Substitutions in a nanobody against a MerR-type protein

The target was the HTH merR-type domain-containing protein from Acrocarpospora pleiomorpha.

Target sequence: MSGAAEVVGWTIEEAAALLDPPMTAEEIRALVLVFALHPTGHRRGGRGRPAPTYDQAELLRAHAAAVTIRAGHPLVPAPRIDPIS

Starting nanobody, numbered sequentially along the chain: QVQLQESGGGLVQAGGSLRLSCAASGQISSISFMGWFRQAPGKEREFVALILRSTGLTYYADSVQGRFTISRDNAETTVYLQMNSLKPEDTAVYYCAAHPRGVDADDEDSFYWGQGTQVTVSS

All structures and binding outcomes here were computed, not measured.

The first step was L52R+Y59E, both in CDR2. Leu52 rested against target Glu27, while Tyr59 hydrogen-bonded to that glutamate and touched target Leu31 and Ala66. The pair was predicted to be harmful, so the starting design remained the current lead. The model could not place the variant reliably. Glu59 may have been repelled by target Glu27, though either substitution could have been responsible.

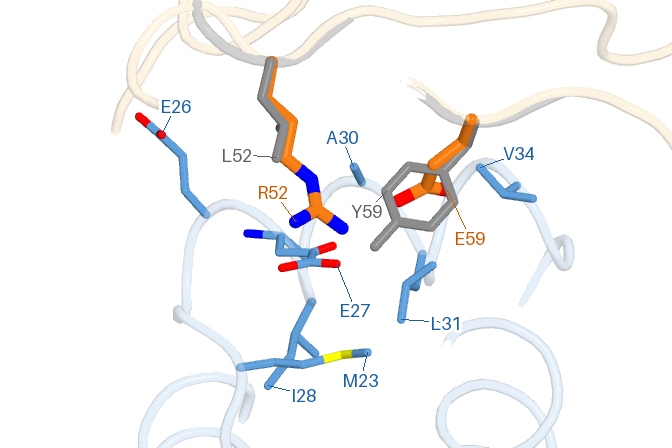
L52R+Y59E on the earlier pose near target Glu27 and Leu31, with old side chains gray, new ones orange and target residues blue. Here and below, any dashes link polar atoms that lie close in one sampled model; the text counts only contacts that most of the models share.

Next, A105G removed a CDR3 methyl group that grazed target Arg29, Val32 and Leu33. It scored level with the lead and was not kept. The binder shifted, with Gly105 brushing target Pro52 and the Val103 backbone hydrogen-bonding to target Arg29, apparently for no net benefit.

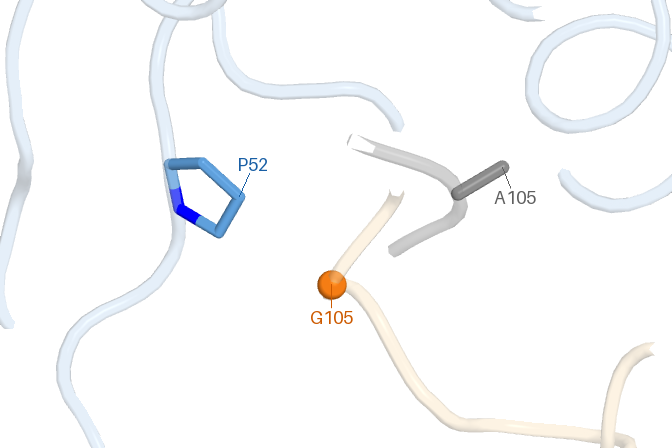
A105G near target Pro52, with the old binder laid onto the new pose.

Y59H+V103P replaced the tyrosine bonded to target Glu27 and a CDR3 valine lightly touching target Arg29. The variant scored below the lead. No dependable pose emerged. Histidine may have lacked the tyrosine's reach, or proline may have distorted the loop.

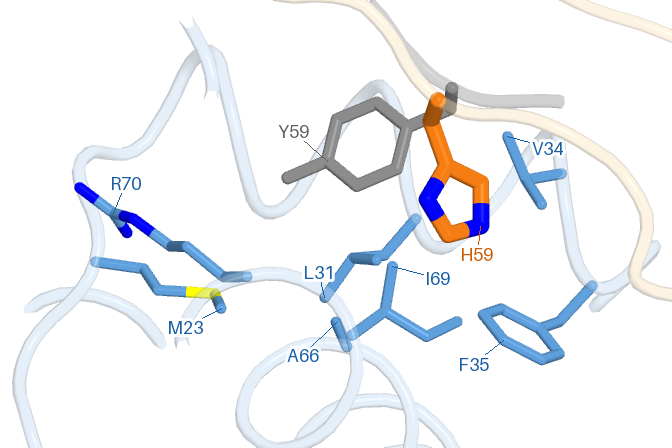
Y59H among target Leu31, Val34, Ala66 and Ile69.

In CDR1, F33P replaced a ring lying against target Ala30 and Leu33. It was predicted to be harmless but was not adopted. In a shifted pose, Pro33 touched target Arg29 and Ala30. CDR2 gained contacts with target Glu26 and Ala78 while Tyr59 lost its packing, so gains and losses may have cancelled.

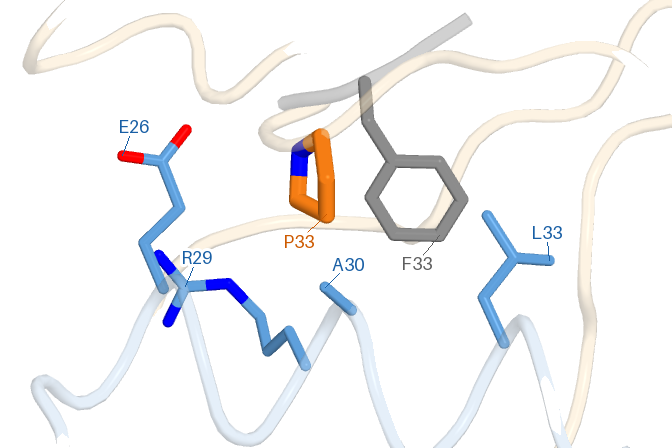
F33P beside target Arg29, Ala30 and Leu33.

L57V+D106N changed a CDR2 leucine that skimmed target Glu27 and a CDR3 aspartate that touched target Pro39. This design was more likely to bind, by the model, and became the current lead. The pose moved: Val57 met target Leu75, Asn106 hydrogen-bonded to the backbone of target Arg29, and the Val103 backbone also bonded to that arginine. Binder Asp104 reached target Ile12, though close to the like-charged Glu13. A better-seated CDR3 could explain the gain, but neither substitution was tested alone.

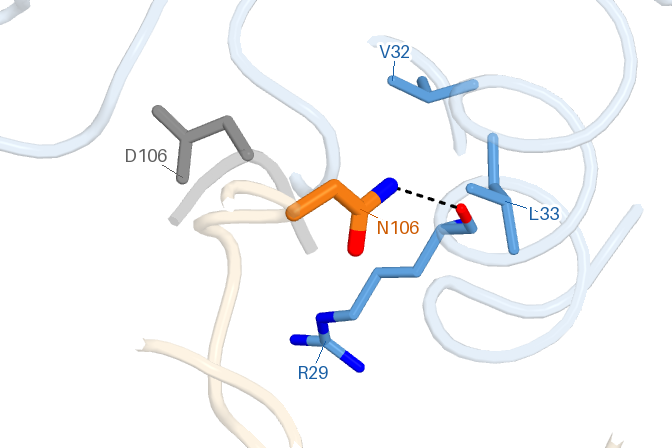
D106N near target Arg29, Val32 and Leu33, with the old binder laid onto the new pose.

L50Y altered a CDR2 leucine nestled against target Ala30 and Val34. It scored far below the lead. The model found no convincing placement, suggesting that this hydrophobic spot on the target helix had no room for a larger ring with a polar tip.

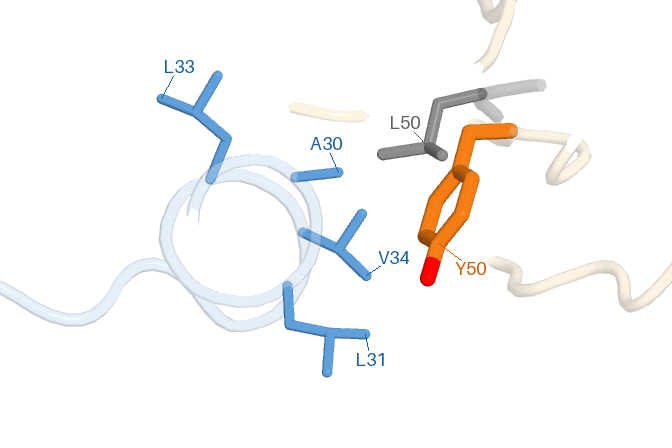
L50Y beside target Ala30 and Val34.

G102K+V103L changed two CDR3 neighbours of target Arg29: Gly102 grazed it, and Val103 bonded to it through the backbone. The step was predicted to be harmful. No reliable pose was available to explain why, but a lysine so near that arginine could have been repelled.

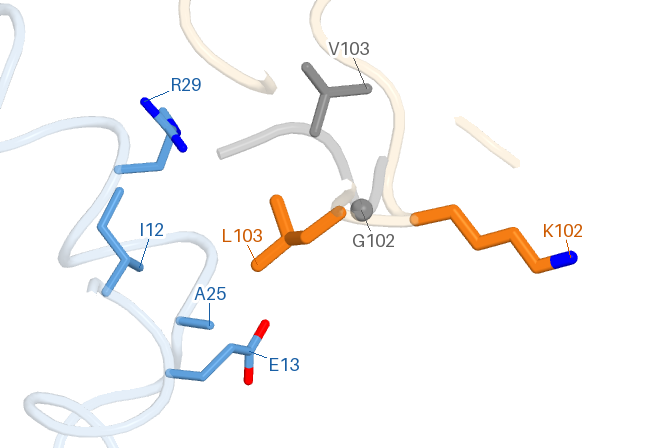
G102K+V103L near target Ile12, Glu13, Ala25 and Arg29.

Y59R+R101Q exchanged the tyrosine, now against target Leu31, Val34, Ala66 and Ile69, and a CDR3 arginine in marginal contact with target Glu26. The model judged the variant far less likely to bind. Its placement was uncertain. Putting a charge into the tyrosine's hydrophobic patch was a plausible cause, although R101Q may have contributed.

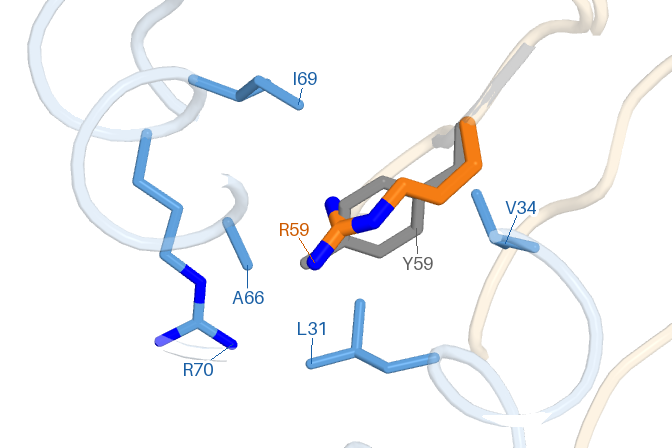
Y59R on the earlier pose, among target Leu31, Val34, Ala66, Ile69 and Arg70.

G102R then changed only the glycine beside target Arg29. It scored below the lead, with no trustworthy pose. Both variants with a long, positive side chain here had now lost ground, consistent with crowding, charge repulsion or a need for glycine's backbone freedom.

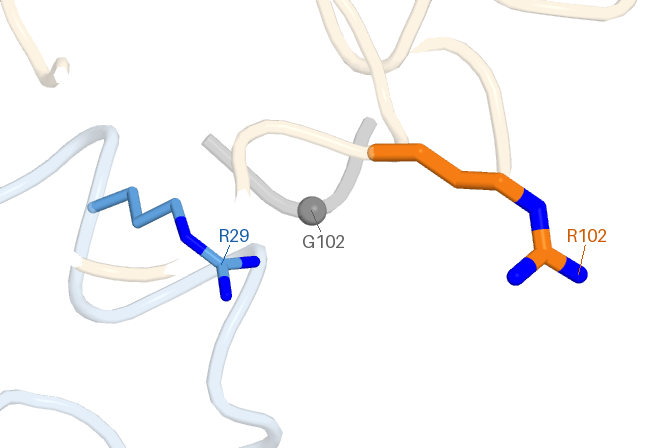
G102R on the earlier pose, beside target Arg29.

T55S+A105G trimmed a methyl group each from Thr55 in CDR2, which brushed target Glu27, and Ala105, which brushed target Pro52. The pair was predicted to be very helpful and became the current lead. Neither new residue held a lasting target contact. Instead, Arg101 packed against target Glu26, the Gly102 backbone hydrogen-bonded to it, and Asn106 settled on target Leu33. Val103 and Asn106 gave up their bonds to target Arg29, and Asp104 no longer sat close to target Glu13. The loop may have relaxed into a better fit, but A105G alone had made no difference in the starting design, so the credit could not be assigned.

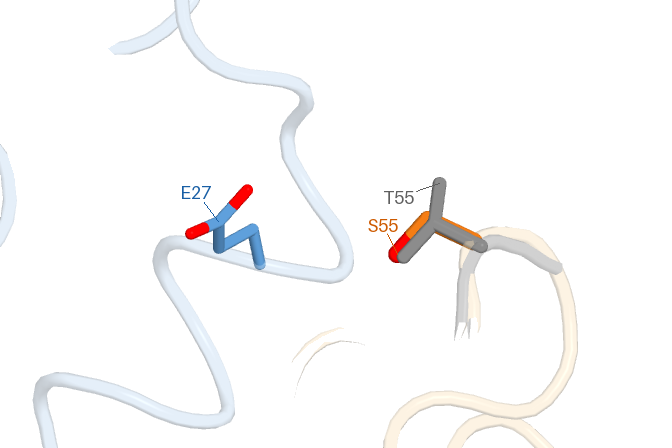
T55S near target Glu27.

S32G removed the side chain of a CDR1 serine that hydrogen-bonded to target Glu26. It scored above the lead and was carried forward. Gly32 only skimmed that glutamate, but binder Leu52 now packed against it. An exposed hydrogen bond competes with water, so the new packing may have been worth more.

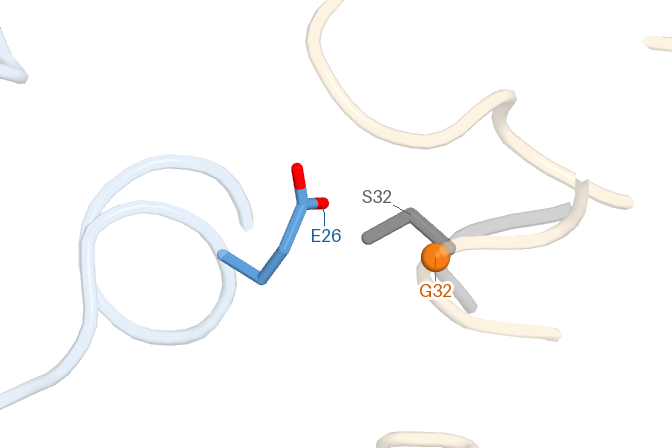
S32G beside target Glu26.

V57I enlarged a valine that by now leaned on target Arg70. It was predicted to be harmless, and the lead stood. Ile57 kept the same contact, so the extra carbon seemed to add little.

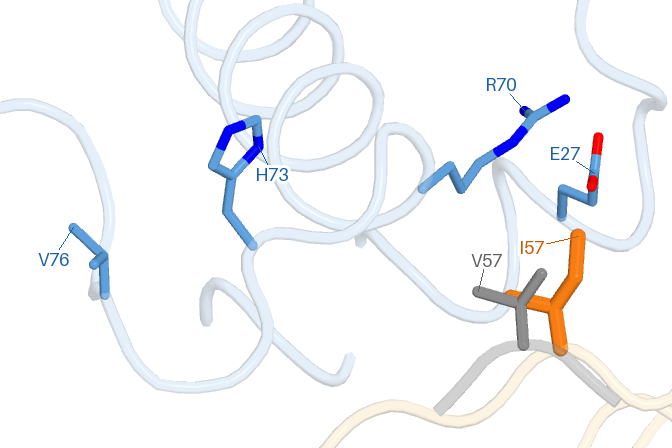
V57I near target Glu27, Arg70, His73 and Val76.

V57I+R101K paired that substitution beside target Arg70 with one at the arginine resting on target Glu26. The variant scored about the same as the lead and was set aside. Ile57 only grazed target Glu27 and Arg70, while Lys101 preserved the positive charge and the contact, which probably sufficed.

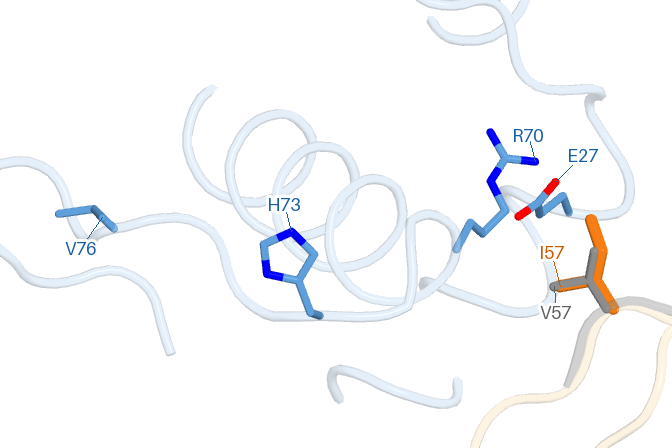
V57I, from V57I+R101K, near target Glu27 and Arg70.

S110K added a charge at a CDR3 position with no persistent target contact. Predicted binding was essentially unchanged, and serine stayed. The lysine found no regular partner either, presumably lying outside the interface.

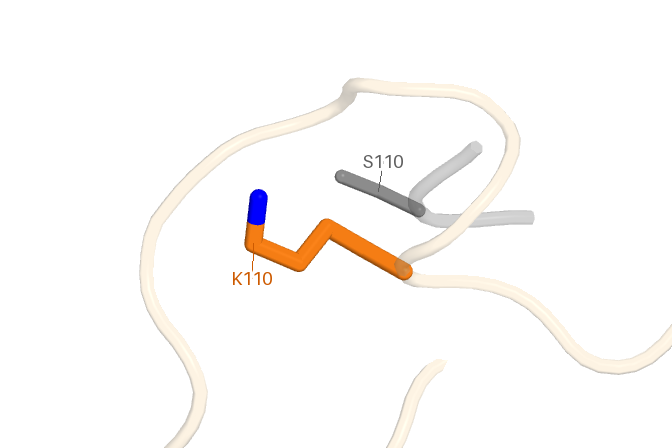
S110K, with no target residue close enough to draw.

L52G+G102F removed the side chain lying on target Glu26 and Glu27 and added a ring to the glycine whose backbone bonded to Glu26. The pair was predicted to be very harmful. The model settled on no clear pose; lost packing, a crowded loop or both could have been the cause.

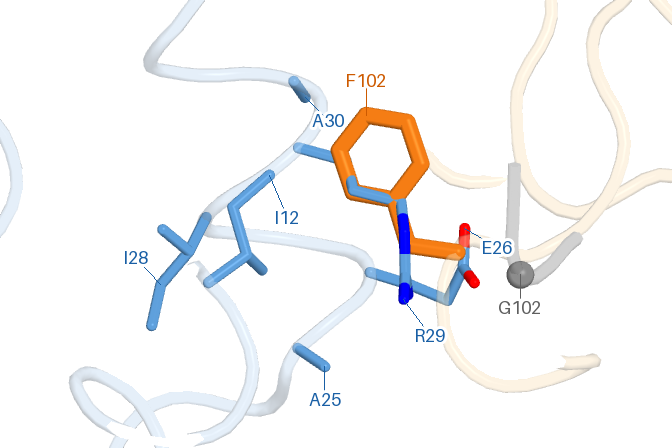
G102F on the earlier pose, near target Ala25, Glu26 and Arg29.

R101K alone revisited the arginine against target Glu26. It scored on a par with the lead and was not kept. Lysine again made the same contact, suggesting that either long, positive side chain served.

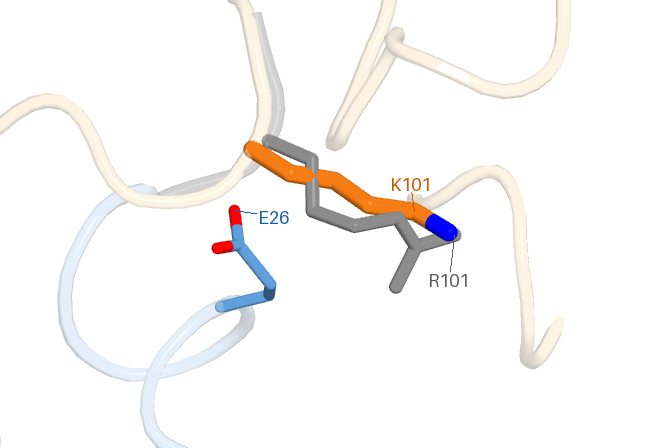
R101K beside target Glu26.

F33M+N106V replaced the ring spanning target Arg29, Ala30 and Leu33, and the asparagine that also touched Leu33. The variant scored far below the lead. In a shifted pose, Met33 touched target Arg29 and Ala30, and Val106 touched target Arg29 and Val32. Neither covered target Leu33, and Tyr59 lost its hydrogen bond and packing with target Glu27. These losses together may explain the drop, although F33P had earlier been tolerated without the ring.

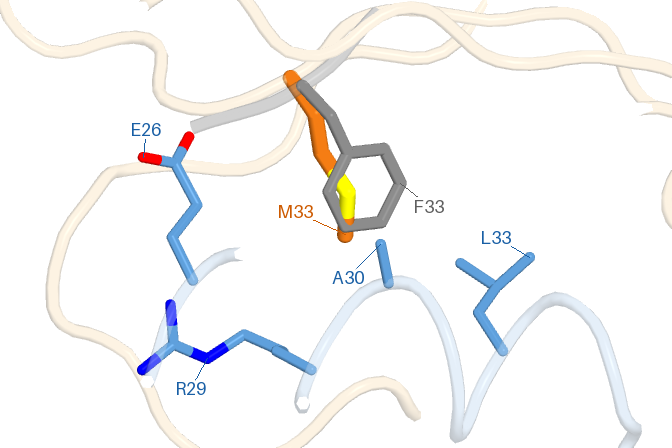
F33M beside target Arg29, Ala30 and Leu33.

The best design overall was S32G+T55S+L57V+A105G+D106N. It scored far above the start, and its predicted interface was moderately confident.

Final sequence: QVQLQESGGGLVQAGGSLRLSCAASGQISSIGFMGWFRQAPGKEREFVALILRSSGVTYYADSVQGRFTISRDNAETTVYLQMNSLKPEDTAVYYCAAHPRGVDGNDEDSFYWGQGTQVTVSS

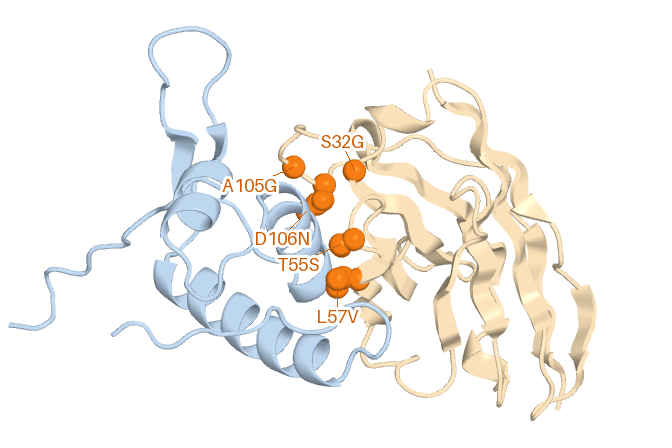
The final complex, with the target pale blue, the binder pale orange and side chains that differ from the start as orange spheres.

The predictions favored a binder that covered target Ala30, Leu33 and Val34 with hydrophobic side chains, here Phe33, Leu50 and framework Phe37 and Phe47, joined by a neutral Asn106. Binder Tyr59 suited a mixed site, offering a ring to target Leu31, Val34 and Ala66 and a hydrogen bond to Glu27. Target Glu26 was met by binder Leu52, the Gly102 backbone and either arginine or lysine at 101. Acidic binder Asp104 formed a salt bridge with target Arg29 and touched Ile12 and Pro52, while valine or isoleucine at 57 served beside target Arg70.

Around these contacts, the model favored small residues at binder positions 32, 55 and 105, the latter two as a pair. It argued against tyrosine at 50 and bulky or positive residues at 102. Replacing Leu52, Tyr59 or Val103, or Phe33 together with Asn106, also looked best avoided, though that evidence came only from paired substitutions.